Interviewer: What surface of the target does this binder cover?

Designer: A patch of short helices and neighbouring loops on a PUA domain-containing protein, with a mixture of nonpolar groups, charged side chains and exposed backbone. The binder is a nanobody of 118 residues.

Interviewer: The target sequence is: MMSKDWSIRKRRPVRRKHIAPLLKALEQSLGIDLSVDGAFLEMAEYGPWQMVFVNKVAIAIEVKNDDNERFAFLTLRGFLEHNDAAKWVEVDHGAIPFLMNGADCMVAGVQAADETIEKGELVWIRDMTHKKPLAIGWSIMAGSEMAEASKGKGIKTLHWFGDELWEMES

The starting nanobody is: QVQLQESGGGLVQAGGSLRLSCTTSGFTSSIFAVSWFRQAPGEEREFVGRITASYGDIRYADSVKGRFTISRDNAKNTFYLQMNSLKTEDTAVYYCAAVLYDGDTLYWGQGTQVTVSS

Computed backbone of the complex, before any changes:
């Protein structure tokens, strides 16, 4: 049971040069500028998450895929600051309750997807009306295929609004 | 017993209109969405459009946008496909299909034939 017994551990300041490759890859993938020059940067662990704090806000995470390859992505709080980021998937209103309960994102709920998404990439899910971030996860298919599929899982959810990571420090 | 049943197909002249119905029954969990598909002889099944059951969000295939309209009547467990400005290319067997959110199975109707003559 992934209960509420997690705590932030090994929280420590880090130099920008130490995390720069991770952040640059993230910026290139999402087409964003994190503007970390002069920021107070920290790393920490929280449950299964390796986290990056920017000015004391948990903005980014490091995750591994099934092949043990490392990737950086934003948290939902990070996407609140960067709602113009690439790799988005928009869902209809009927999907929101399922996503906020941690369900995977099924293609029947997908209205549109960034066509640059490739199978196996990290993606973020937003509502179709206000573009608010709802969840992040691993894409099971290309963005162009997701908009055309009629059944099945489109995204394996990792982090969603209201989960343990979202609730950290709230 | 889960069941979907299409009706309303038939023969119509090009430029005409036709409304299909899809009546659902026997579902123990709420249907998340209903999709319409069509299949012409010798061709693969083609997505036409989808409506979510609870909010009524709709998505159409490009080939039918502006000519076809999907709607629903929750009191009758029925979903509609209104087809206007029909073309001979719209000739096909039309199917409705339902999906539950957490399932990866489409539950299909039997199909209804639409034939558009020139």
């Amino acid at each position: 049971m992934m209960s509420k017994d997690w705590s932030i551990r090994k929280r420590r300041p880090v130099r920008r040069k130490h995390i720069a490759p991770l952040l640059k890859a993230l910026e290139q993938s999402l087409g964003i500028d994190l503007s970390v020059d002069g920021a107070f940067l920290e790393m920490a662990e929280y449950g299964p998450w390796q986290m990056v704090f920017v000015n004391k806000v948990a903005i980014a995470i490091e995750v591994k895929n099934d092949d043990n390859e490392r990737f950086a992505f934003l948290t939902l709080r990070g996407f609140l600051e960067h709602n113009d980021a690439a790799k988005w998937v928009e869902v209809d209103h009927g999907a929101i309750p399922f996503l906020m309960n941690g369900a995977d994102c099924m293609v029947a709920g997908v209205q549109a997807a960034d066509e640059t998404i490739e199978k196996g990439e990290l993606v973020w899910i937003r509502d179709m009306t206000h573009k608010k971030p709802l969840a992040i996860g691993w894409s099971i298919m290309a963005g162009s295929e997701m908009a055309e599929a009629s059944k099945g899982k489109g995204i394996k959810t990792l982090h969603w609004f209201g989960d343990e990571l979202w609730e950290m420090e709230s | 017993q889960v069941q979907l049943q299409e009706s309303g197909g038939g023969l119509v002249q090009a430029g005409g209109s036709l409304r299909l119905s899809c009546t659902t029954s026997g579902f123990t969990s709420s249907i998340f969405a209903v999709s319409w598909f069509r299949q012409a002889p010798g061709e693969e099944r083609e997505f036409v459009g989808r409506i979510t059951a609870s909010y009524g969000d709709i998505r159409y295939a490009d080939s039918v946008k502006g000519r076809f309209t999907i709607s629903r009547d929750n009191a009758k467990n029925t979903f509609y496909l209104q087809m206007n400005s029909l073309k001979t290319e719209d000739t096909a067997v039309y199917y409705c299909a339902a999906v539950l959110y957490d399932g990866d199975t489409l539950y299909w109707g039997q199909g209804t034939q639409v034939t558009v003559s020139s």

How should I read the comparisons?

Designer: Each step makes one or more substitutions in the parent, the best design so far. Numbering runs sequentially along each chain, without an antibody scheme. All structures and binding effects here come from computation, not measurement.

Interviewer: Would I58T, in CDR2, leave the nanobody binding any differently from the starting design?

Designer: Yes, it is predicted to bind more strongly, and becomes the parent. Isoleucine only grazes target Q111, whereas the threonine residue hydrogen-bonds to it through its backbone. The smaller side chain may let the main chain settle closer.

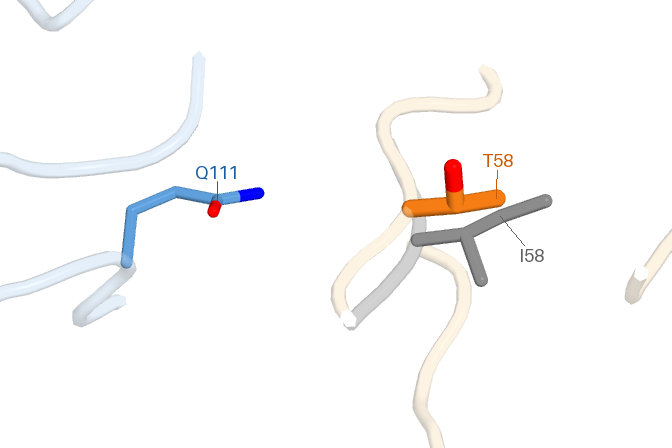
I58T beside target Q111, with the old side chain gray, the new one orange and target residues blue. These views use one predicted model apiece and draw its polar contacts as dashes; only those that persist from model to model count as bonds in the text.

Interviewer: Is the R59W variant predicted to bind more strongly?

Designer: No, it appears to bind far more weakly, so the parent stays. This CDR2 arginine rests against target Q111 and hydrogen-bonds to the backbone of Q111 and A147. With tryptophan, no reliable binding arrangement emerges; perhaps the broad, rigid ring does not fit.

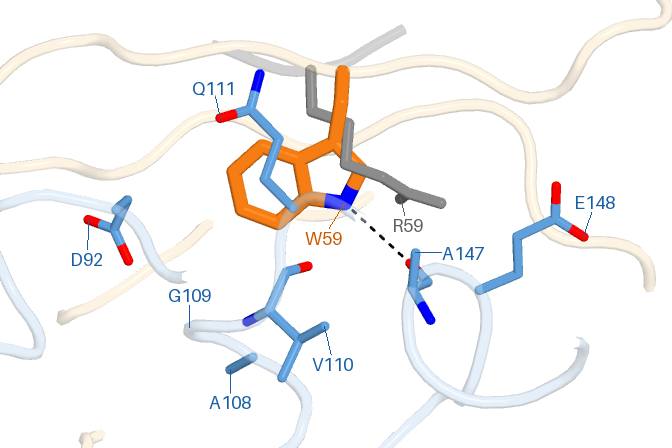
R59W among target residues including V110, Q111, A147 and E148.

Interviewer: Might L106E, in CDR3, be expected to bind more poorly?

Designer: Yes, poorer binding is expected, and leucine stays. It lies against target S150 and K151. Glutamate keeps the K151 contact and hydrogen-bonds to S150, but despite some gains elsewhere, binder F32 loses target F98, and binder R50 and Y101 lose bonds to the target backbone at A108 and D104, respectively. A locally attractive polar contact may come at the cost of the wider fit.

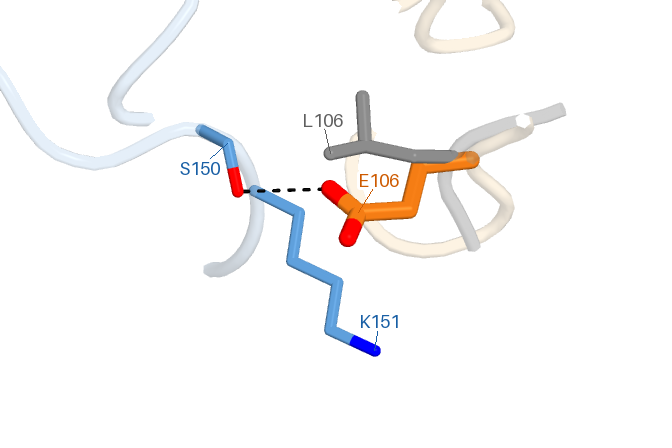
L106E next to target S150 and K151.

Interviewer: Does the T105A variant bind less or more avidly than the parent?

Designer: Far less avidly, by prediction, and it is dropped. This CDR3 threonine only brushes target K151, yet the alanine variant cannot be placed with confidence. The contacts do not explain so large a loss.

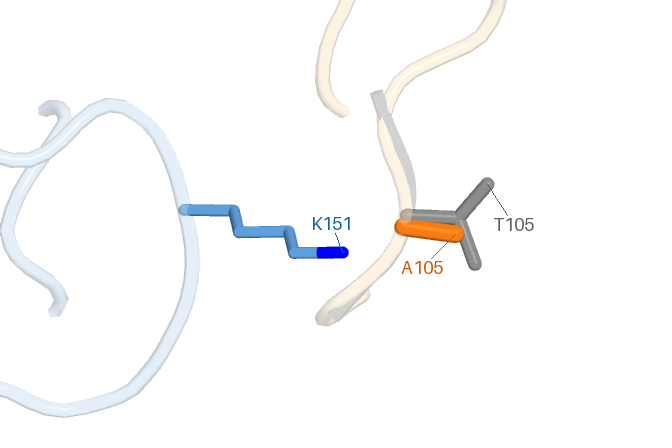
T105A near target K151.

Interviewer: Should I expect Y55D to boost binding?

Designer: No, expect a steep decline, so tyrosine remains. Its ring, in CDR2, covers target H93 and G94, while the aspartate variant has no dependable docking position. A short acid probably cannot replace that flat surface, and it may be repelled by target D92.

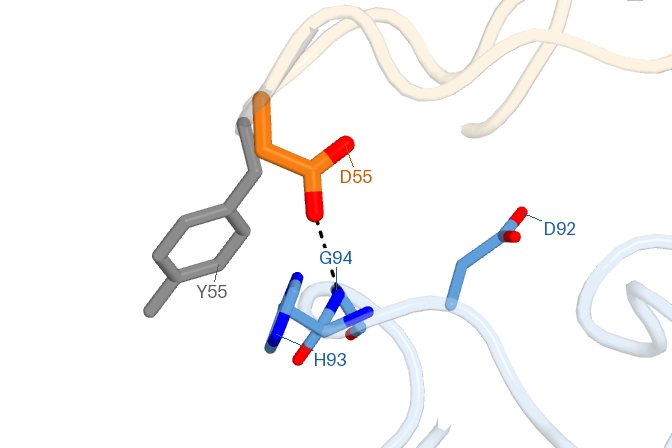
Y55D with target D92, H93 and G94.

Interviewer: Would R59L make any difference to binding?

Designer: Yes, modelled binding is stronger, and R59L joins I58T in the parent. Arginine's hydrogen bonds to the target backbone disappear, and leucine only skims target V110 and Q111, so contacts alone do not account for the gain. Possibly arginine's bonds fail to repay the cost of stripping water from its charge.

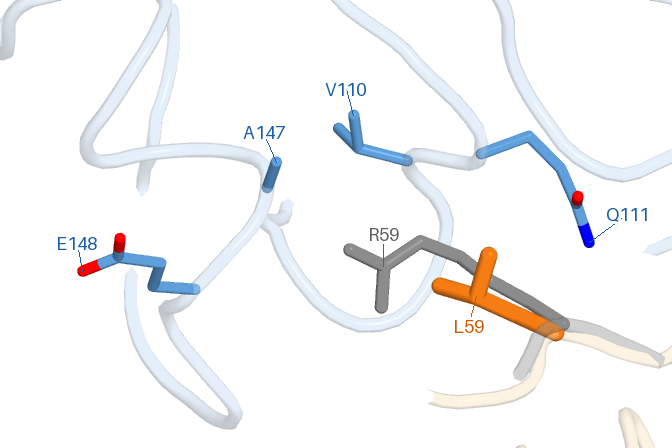
R59L alongside target V110, Q111, A147 and E148.

Interviewer: Is L59D predicted to bind more strongly than this parent?

Designer: No, it appears far weaker, and leucine is kept. Its light contact with target V110 and Q111 gives way to a complex with no trustworthy geometry. Taken with the other variants, this suggests a position that prefers a medium nonpolar side chain, tolerates flexible arginine, and rejects a bulky ring or a short acid.

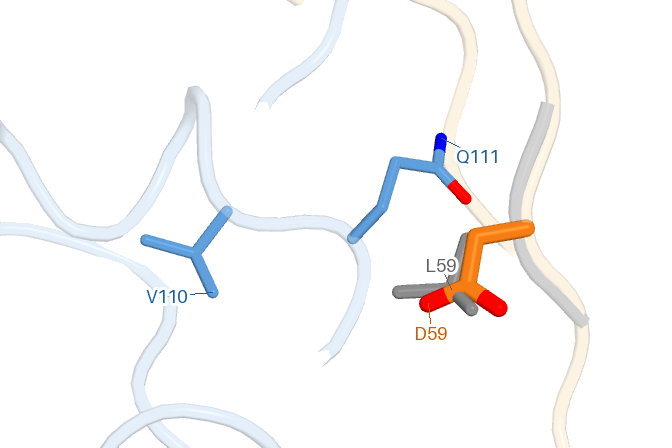
L59D laid onto the earlier design's pose, near target V110 and Q111.

Interviewer: Might F32M+Y55N be expected to bind more poorly?

Designer: Yes, much poorer binding is expected, and neither substitution is kept. In the parent, F32 of CDR1 nestles among target G94, A95, F98, A108 and G109, and binder Y55 meets target H93. Without both rings, the nanobody finds no convincing placement, though this step cannot divide the blame.

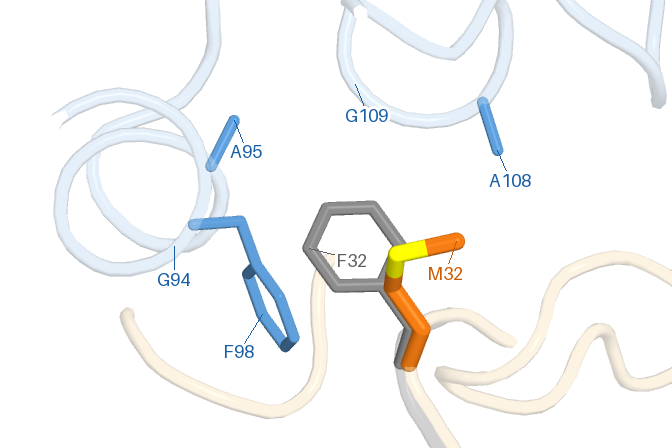
F32M laid onto the earlier design's pose, with target G94, A95, F98, A108 and G109.

Interviewer: Can you tell me whether F32L binds less or more avidly?

Designer: Much less avidly in the prediction, so the parent stands. Phenylalanine's contacts have no reliable counterpart, because the variant's position is uncertain. Leucine is also nonpolar, which suggests that shape matters: glycines and alanines leave a shallow target surface that a flat ring can cover.

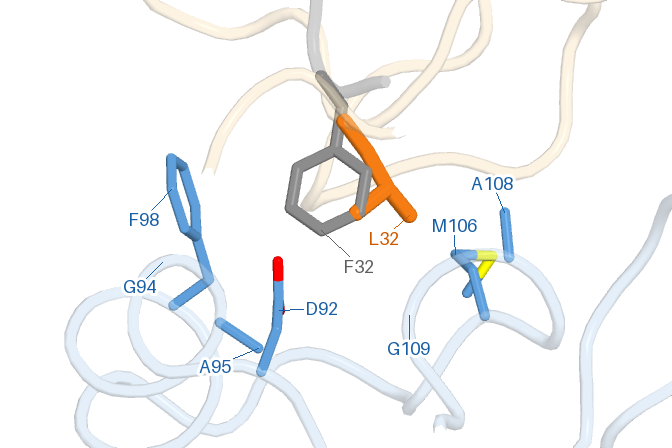
F32L amid target residues including G94, A95, F98 and A108.

Interviewer: Should I expect a boost from F32D?

Designer: No, expect a large decline, again with no credible bound arrangement, and F32 stays. Aspartate removes the ring and offers a charge to a largely nonpolar patch, where burying it is probably costly.

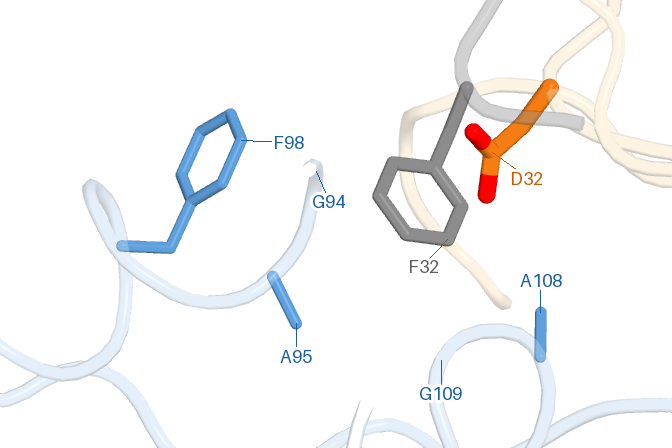
F32D with target G94, A95, F98, A108 and G109.

Interviewer: Would R50T+T52N, both in CDR2, leave binding any different?

Designer: Yes, it is computed to be far weaker, and the pair is discarded. Binder R50 hydrogen-bonds to the target backbone at A108 and V110, while binder T52 sits against target D92. The variant has no well-defined docking position. Threonine plausibly lacks arginine's reach, but neither substitution is isolated here.

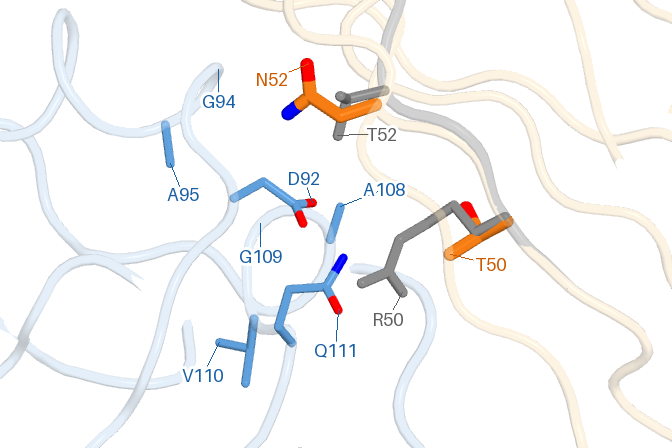
R50T+T52N laid onto the earlier design's pose, with target residues including D92, A108 and V110.

Interviewer: With L59 now in the parent, is Y55D predicted to bind more strongly?

Designer: No, it again appears to bind far more weakly and is set aside. Tyrosine here contacts just target H93, yet aspartate still leaves the nanobody's placement unresolved. A modest contact need not mean a dispensable residue.

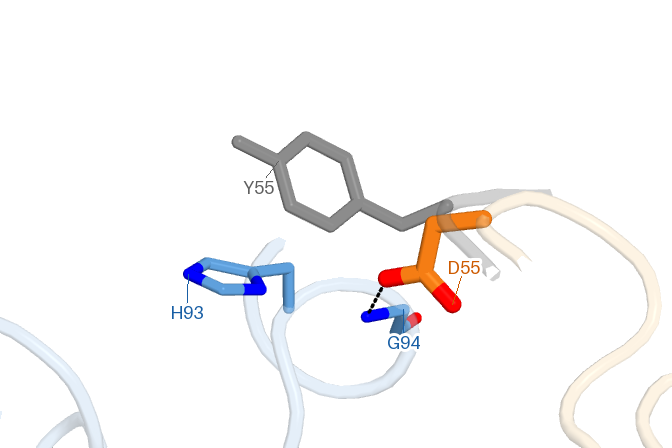
Y55D beside target H93 and G94.

Interviewer: Might T52S+L106W be expected to bind more poorly?

Designer: No, it is expected to bind far better, and becomes the parent. Serine eases away from target D92, only grazing it and G94, while tryptophan takes over leucine's contacts with target S150 and K151. Binder T58 loses its bond to target Q111, but binder R50 gains one to the backbone of target V107, and binder V99 and W108 now meet target A108 and S150, respectively. Less bulk in one place and more in another may seat the nanobody better, though the credit belongs to the pair.

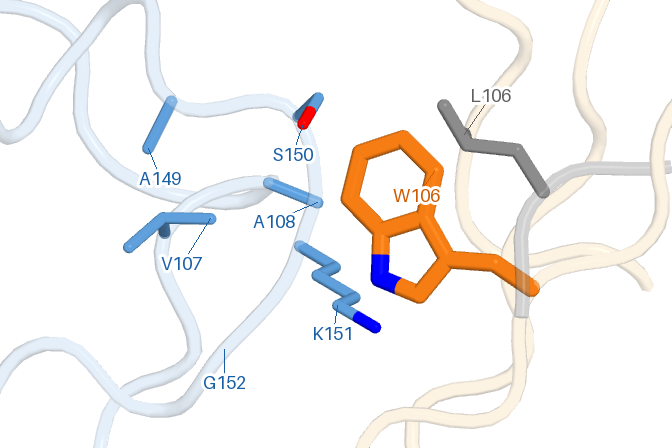
L106W with target residues including A108, S150, K151 and G152.

Interviewer: Does F32Y bind less or more avidly than that parent?

Designer: Less avidly, as modelled, so phenylalanine stays. Tyrosine adds hydrogen bonds to target D92 and the A95 backbone and reaches target M106, but loses F98. Elsewhere, binder W106 gains target A108, while binder R50 loses its bond to target V107. The ring seems to preserve much of the fit, with the hydroxyl perhaps nudging it out of place.

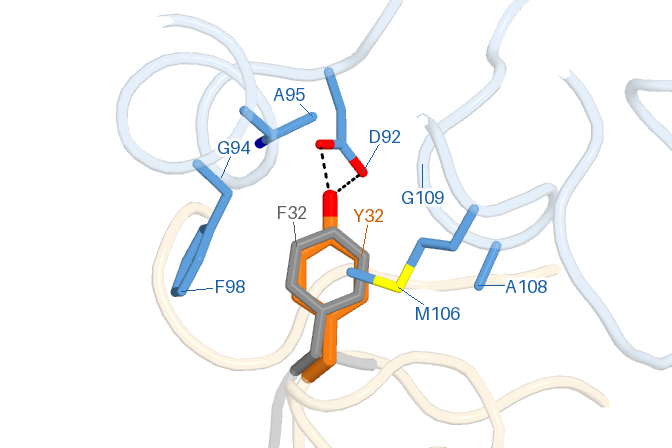
F32Y among target residues including D92, A95, F98 and M106.

Interviewer: Should I expect F32Y+Y101F to boost binding?

Designer: No, expect a decline, leaving the parent unchanged. Binder Y32 again gains polar contacts and loses target F98, and binder R50 again loses its bond to target V107. In CDR3, F101 keeps target F98 but gives up tyrosine's contact with target M106 and its bonds to the D104 and M106 backbone. Since F32Y alone also fares worse, the separate cost of Y101F is unclear.

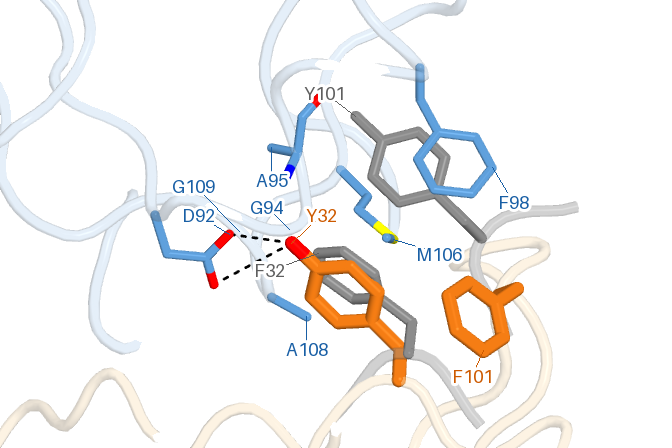
F32Y+Y101F with target residues including D92, A95, F98 and M106.

Interviewer: Which design comes out best overall?

Designer: The one carrying T52S+I58T+R59L+L106W. It is predicted to bind far better than the start, with a confidently modelled interface.

Its sequence is: QVQLQESGGGLVQAGGSLRLSCTTSGFTSSIFAVSWFRQAPGEEREFVGRISASYGDTLYADSVKGRFTISRDNAKNTFYLQMNSLKTEDTAVYYCAAVLYDGDTWYWGQGTQVTVSS

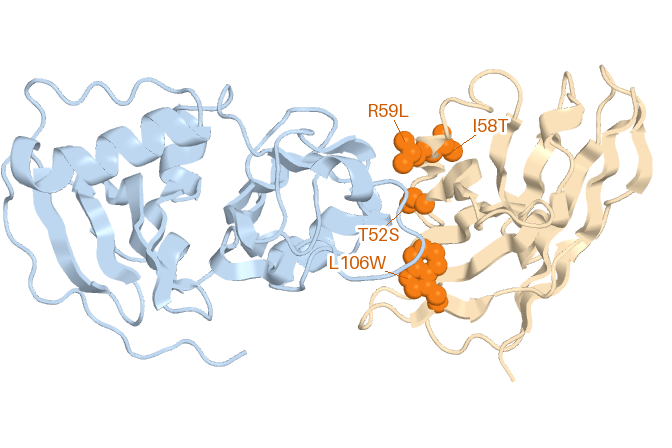
The whole final complex, with the target pale blue, the binder pale orange and side chains that differ from the start as orange spheres.

Interviewer: What does this target want from a binder?

Designer: The predictions favor aromatic rings over its helical patch: binder F32 against target G94, A95, F98, A108 and G109, and binder Y55 against target H93 and G94. They also favor keeping binder R50 and Y101, which hydrogen-bond to exposed target backbone, although neither is substituted alone.

Elsewhere on the binder, they favor threonine at 58 and 105, leucine at 59, and a small serine at 52 together with tryptophan at 106, which covers target S150 and K151. They disfavor acids at binder positions 32, 55, 59 and 106, tryptophan at 59, alanine at 105, and even leucine or tyrosine at 32, where extra hydrogen bonds do not appear to make up for a disturbed fit.